# Designing a minibinder against a DUF365 domain-containing protein

Our target was a DUF365 domain-containing protein: MSTITGVTFPVPKHLMPRFFAEGKTVFIKPATVFKELKPGMKLVFYQSHEDTGYVGEATIKRIVIDDDPLAFFETFGDAIFLTKEEAKAYVENQERWQGVRVRKEAPRKRPWMALELEDVQKYDTVKKPERFVPVGGRYLKE

The starting binder was: QYKIVIRDEVDLEFYLWLKERIGDLSLFPHARENYDSFRKAGFTEDESIEFAKEEVIYYVTLLQ

Backbone model:
């Protein structure tokens, strides 16, 4: 019997300065599977790939859902931690990485979420998670 | 170091896809863990495979 208190999402080390040094405050990613997130919950940044572990946190202020991630740039502009070109690369890589696999239906456009963050803070040390953090992230529970 | 054990058809699907399309088998436990989490959240097998693959694709795109 545990209650969701937030989420941890992996971000490669080279992108973490965008939150901690460059003042970015909007995280975006595909959204279909994290429907229980609510304003007031925490986002814990999991540094991935190298020097892995929890490196900071923020409070989720607002959650916006859109089928087109490029729409977030009209709302949030430069606050988004990815550039518009980087967001477009996901769509292009979606088709490339799936390769020649034939689908009977057109690829389903998956909704995206934008998490507007407040109280972004970097930890003094990298903290080890209690459980494996997969590349898609996981809910945090108490 | 990781060792991949193929327990079911879902493992085989992730193994072949990661080997042939992504080129990085170290992501196998990530894909399977995400898949299992999505199944527990009530998504179908096909949805959970698709969403686990999309999480891998998002992540590898961020590494670029």

Every structure and binding change here was predicted by computation, not observed.

## The binder's second and third helices

The first variant combined Glu33Phe and Glu55Pro, and there was reason to expect far weaker binding. The binder's glutamates had formed salt bridges with target Arg138 and Lys29, respectively. The variant could not be placed reliably, but neither replacement carried a charge, and proline probably disrupted the third helix.

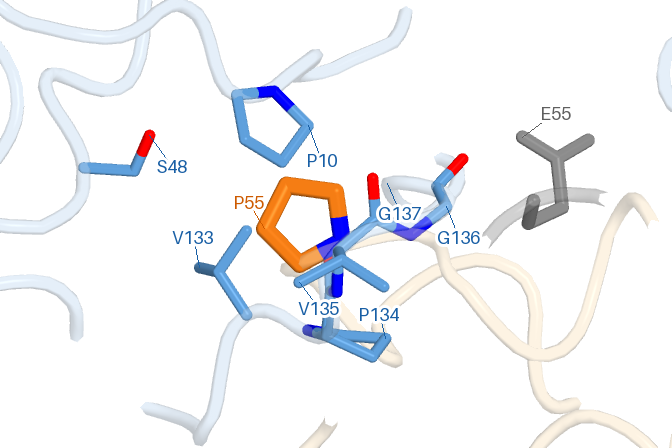
Glu55Pro laid onto the earlier pose, with the old side chain gray, the new one orange, and target residues, including Val135 and Gly136, blue. Each close-up shows one of several predicted models, with close polar atoms joined by dashes; the description keeps to bonds found in a majority of the models.

His30Val with Tyr58Leu was worth a look because it greatly impaired predicted binding. Binder His30 had rested against target Phe132, Pro134 and Val135, and binder Tyr58 against target Lys29, Pro30, Tyr90 and Trp112. Both rings had also hydrogen-bonded to the target's backbone, which aliphatic side chains cannot do. No trustworthy arrangement emerged.

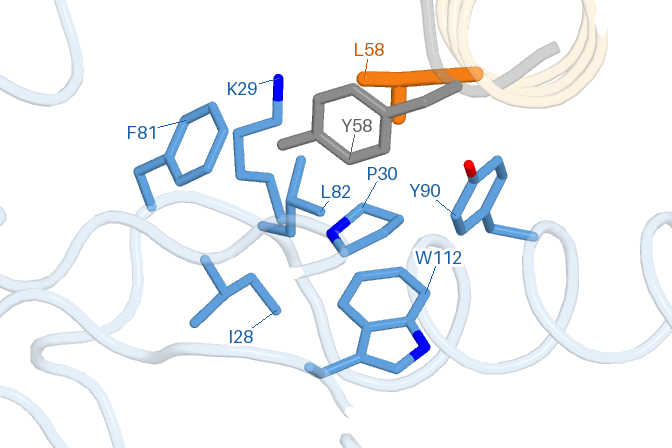
Tyr58Leu among target Ile28, Lys29, Pro30, Tyr90 and Trp112.

In modelled binding, the Phe43Tyr and Glu54Ile variant was improved, and it became the baseline. Binder residue 43, in a loop, stayed against target Val33. Binder Ile54 gave up a salt bridge with target Arg110 but still touched it, and reached target Pro30 and Thr32. Nonpolar packing may have repaid the lost charge, though neither mutation was tested alone.

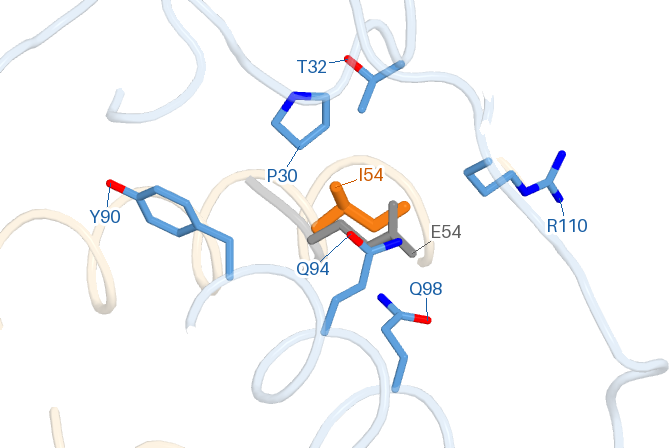
Glu54Ile beside target Pro30, Thr32 and Arg110.

Ser37Gln with Ala52Ser was classed as roughly neutral for predicted affinity, and was dropped. Binder Gln37 gained a hydrogen bond to the backbone of target Gly137, while binder position 52 had no lasting contact either way. An extra hydrogen bond did not guarantee progress.

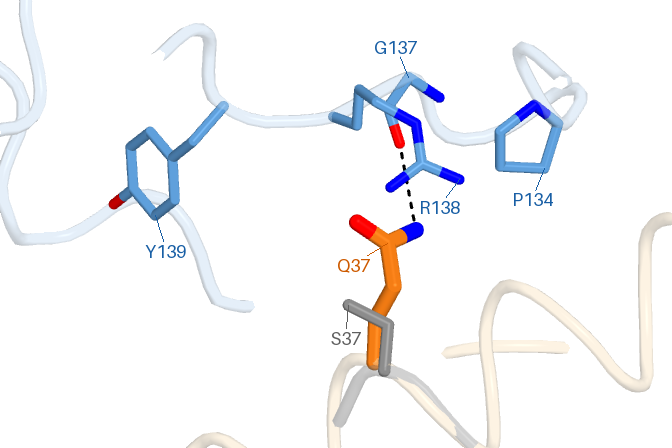
Ser37Gln near target Pro134, Gly137 and Arg138.

Next came Glu33Arg with Glu55Lys, and computed affinity worsened sharply. The complex was too uncertain to interpret, but putting positive charges where the binder had paired with target Arg138 and Lys29 plausibly turned attraction into repulsion.

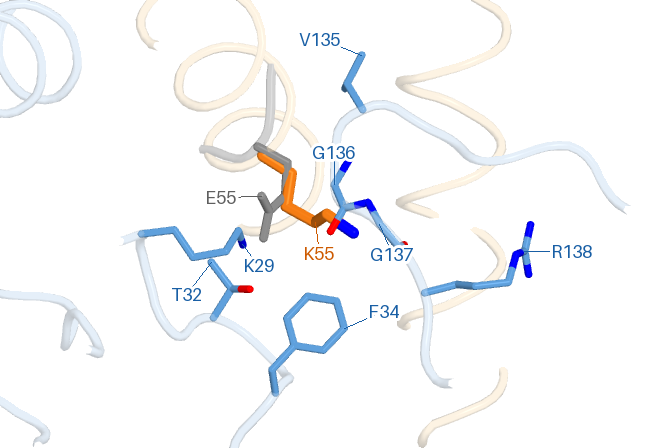
Glu55Lys laid onto the earlier pose, near target Lys29, Thr32 and Gly136.

The His30Phe and Val60Glu variant, set against the baseline, was a far weaker predicted binder. Binder Phe30 still touched target Val135, but lost the hydrogen bond to its backbone and the packing with target Phe132 and Pro134. Binder Glu60 gave up valine's nonpolar contact with target Trp97. Either loss could have mattered.

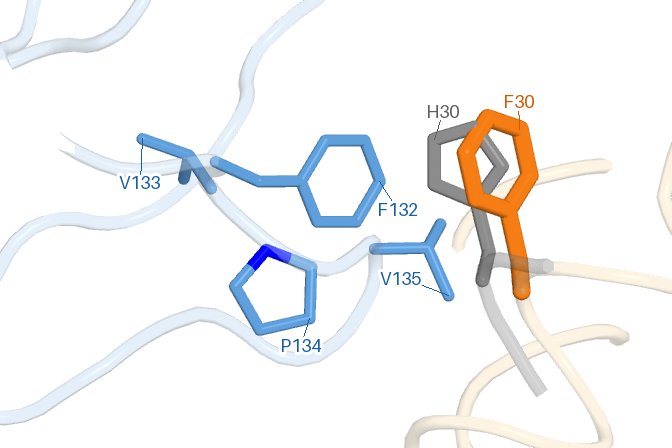
His30Phe beside target Phe132, Pro134 and Val135.

## Along the third helix and its neighbours

With Arg21Trp and Leu63Phe, there was reason to expect weaker binding. In the binder's first helix, Arg21 had grazed target Arg96 and Trp97, whereas tryptophan met target Val100. Binder Phe63 kept leucine's contact with target Pro12 and reached target Leu15 and Phe81, but binder Leu62 lost its own contact with that Leu15. The larger ring may have crowded its neighbour.

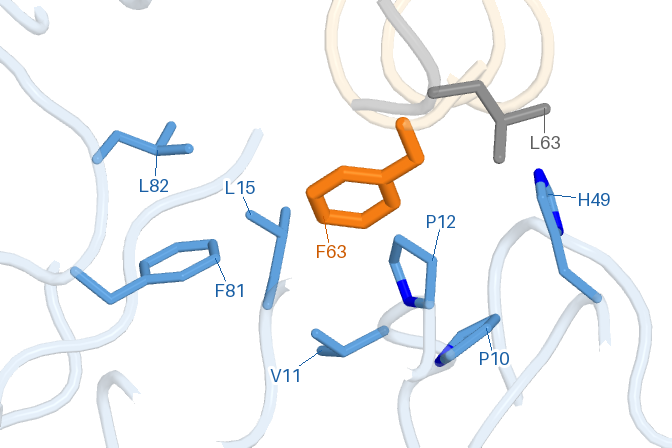
Leu63Phe among target Pro12, Leu15, His49 and Phe81.

Asn34Gln with Phe51Trp deserved attention because it severely impaired modelled binding. Binder Asn34 had hydrogen-bonded to the backbone of target Gly136; the longer glutamine only brushed that loop, and binder His30 lost its hydrogen bond there too. Binder Trp51 retained target Thr32 and Arg110 but let go of Val33. The added bulk apparently fitted poorly.

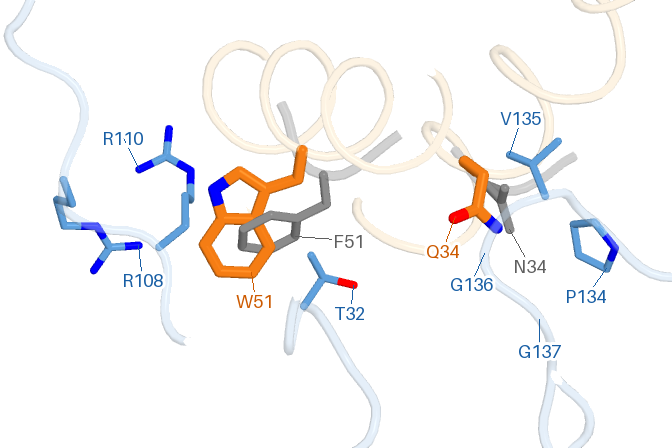
Phe51Trp and Asn34Gln with target Thr32, Arg110, Pro134 and Gly136.

As for predicted binding, the Glu33Lys and Ile54Glu variant was impaired. Binder Glu54 recovered its salt bridge with target Arg110. Binder Lys33, however, lost the bridge to target Arg138 and sat near the like charge of target Arg131, which may have outweighed that recovery.

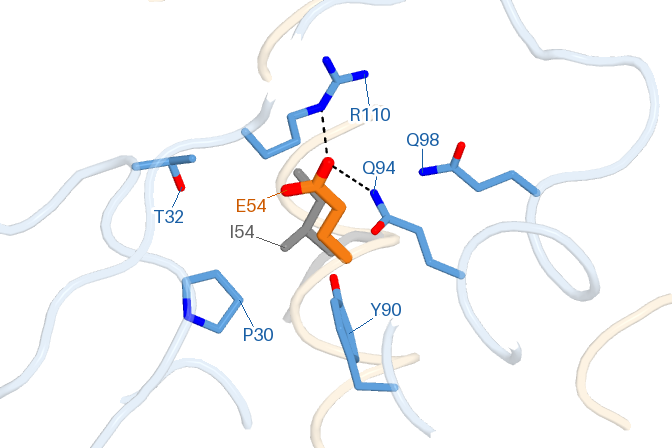
Ile54Glu beside target Gln94 and Arg110.

Ser37Gln with Thr61Met was classed as enhancing predicted affinity, and both mutations entered the baseline. Binder Gln37 now skimmed the target around Gly137. Binder Met61 stayed against target Tyr90, giving up threonine's contact with target Ala89 and hydrogen bond to target Asn93. The earlier neutral variant containing Ser37Gln pointed tentatively to methionine, whose flexible side chain suits aromatic surfaces, but the contacts did not clearly explain the gain.

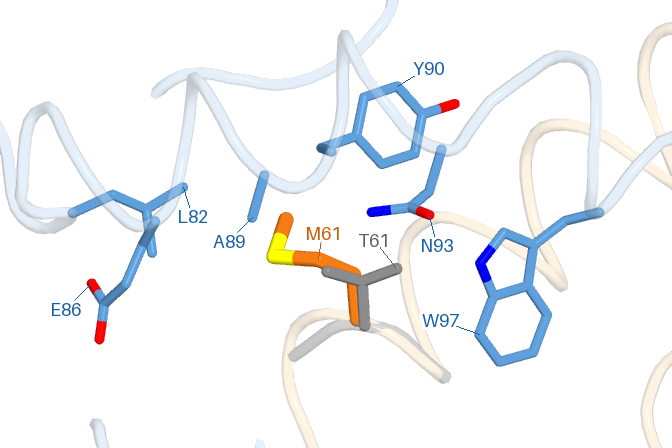
Thr61Met near target Ala89, Tyr90 and Asn93.

## Around the target's Arg108 and Arg110

Then came Tyr43Glu with Glu50Arg, and computed affinity fell steeply. Binder Glu43 lost touch with target Val33. Binder Glu50 had formed salt bridges with target Arg108 and Arg110; arginine managed only packing and a backbone hydrogen bond with the former. The whole binder shifted, possibly because this positive patch had lost an acidic partner.

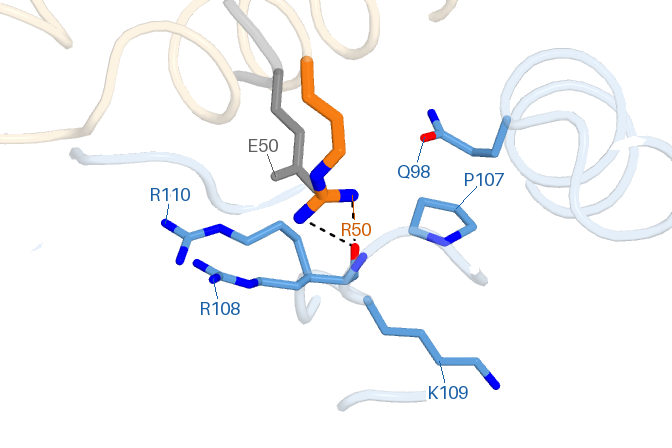
Glu50Arg beside target Arg108 and Arg110.

Compared with the baseline, the His30Phe and Asp46Phe variant was predicted to bind far more weakly. Binder position 46 exchanged a salt bridge with target Lys104 for packing against target Glu105. Binder Phe30 again held only target Val135, suggesting that a ring without histidine's hydrogen-bonding nitrogens was insufficient.

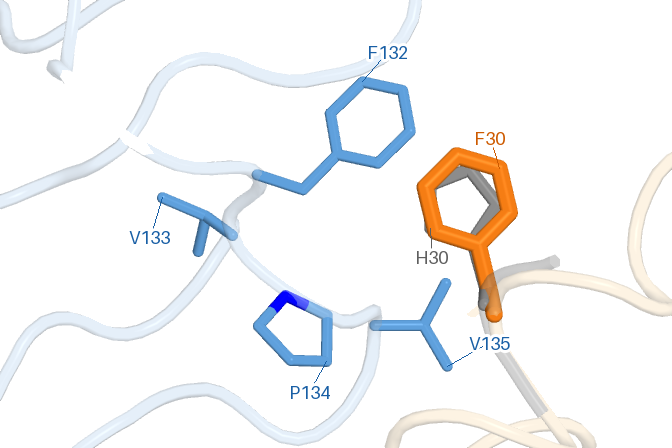
His30Phe with target Phe132 through Val135.

For Phe38Gln with Ile54Asp, there was reason to expect stronger binding, and this variant became the baseline. Binder Gln38 kept its contact with target Val33 and added a hydrogen bond to target Thr32. Binder Asp54 traded packing against target Pro30 and Thr32 for hydrogen bonds to target Gln94 and Gln98 and a salt bridge with target Arg110. Isoleucine and aspartate had thus each appeared in an improvement, perhaps because this position could reach either a packing surface or a polar cluster.

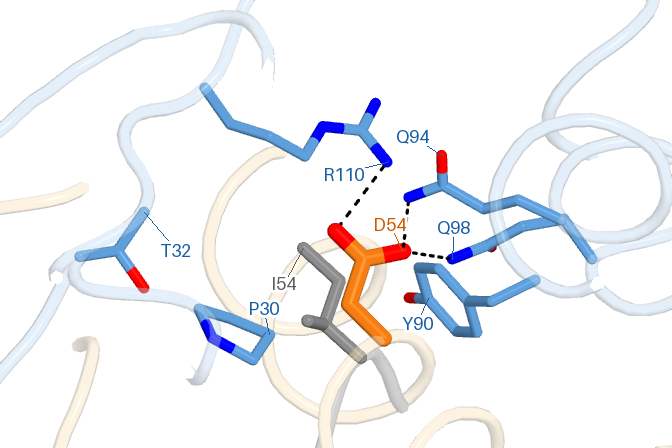
Ile54Asp among target Gln94, Gln98 and Arg110.

Tyr43Phe with Asp54Gln merited a look because it impaired predicted binding. Binder Tyr43 had by now formed hydrogen bonds with target Lys35 and the backbone of target Thr32, and both vanished with its hydroxyl. Binder Gln54 hydrogen-bonded to target Arg110 but lost the salt bridge and both glutamine partners. Either set of polar losses could have been responsible.

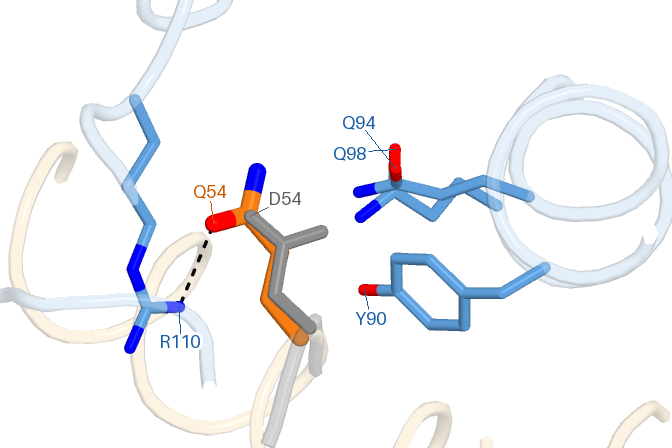
Asp54Gln among target Gln94, Gln98 and Arg110.

## The target's loop from Phe132 to Gly137

In computed binding, the Leu27Val and His30Asn variant was greatly impaired. Binder Val27 lost leucine's faint contact with target Val135. Binder Asn30 touched only target Phe132 and lacked histidine's hydrogen bond, so polarity alone seemed no substitute either.

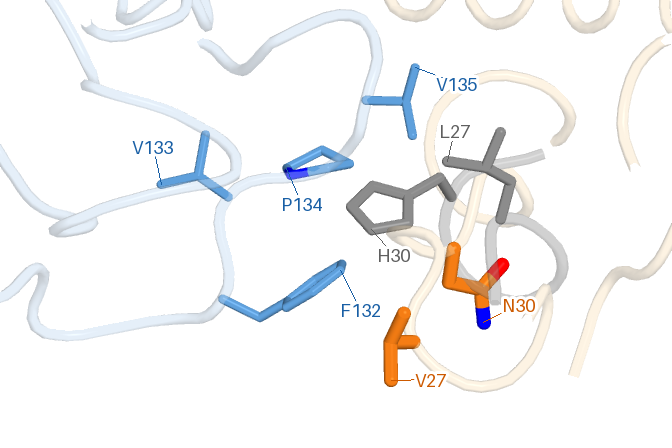
His30Asn and Leu27Val near target Phe132, Pro134 and Val135.

Leu27Phe with Asn34Tyr was classed as strongly reducing predicted affinity. Binder Phe27 settled against target Val135, but binder Tyr34 merely leaned on target Gly136, where asparagine had made a hydrogen bond. Binder Gln37 and Gln38 also lost target Val33, perhaps because the bulkier rings unseated the second helix.

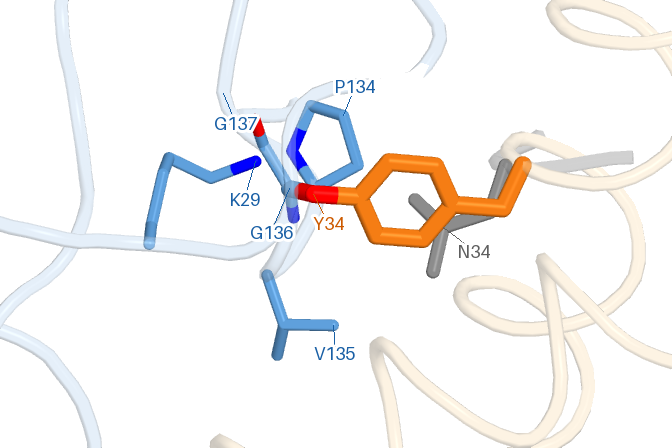
Asn34Tyr beside target Lys29, Pro134 and Gly136.

## The whole interface

The best design carried Ser37Gln, Phe38Gln, Phe43Tyr, Glu54Asp and Thr61Met. Its interface was modelled with confidence, and it was predicted to bind far better than the start.

Its sequence was: QYKIVIRDEVDLEFYLWLKERIGDLSLFPHARENYDQQRKAGYTEDESIEFAKDEVIYYVMLLQ

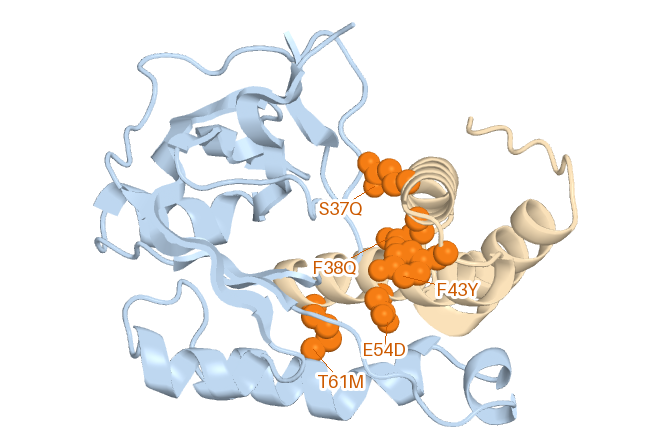
The final complex, with the target pale blue, the binder pale orange, and side chains that differ from the start as orange spheres.

So what did this target want? Mutations came in pairs, so these lessons remained inferences. Along the target's Phe132 to Gly137 loop, the predictions favored binder His30 and Asn34, both sized to hydrogen-bond with its backbone. They favored acids at binder positions 33, 50, 54 and 55, facing the target's Arg138, Arg108, Arg110 and Lys29. Near target Thr32 and Val33, they preferred side chains that could both pack and hydrogen-bond: binder Gln37, Gln38 and Tyr43.

Binder Tyr58, Ile57 and Met61 supplied packing around target Tyr90, and binder Leu62 and Leu63 covered target Pro12, although binder positions 57 and 62 were never varied.

The predictions argued against positive charges in place of the binder's interface acids, proline within its third helix, larger residues at its position 34, and every replacement tried for its His30.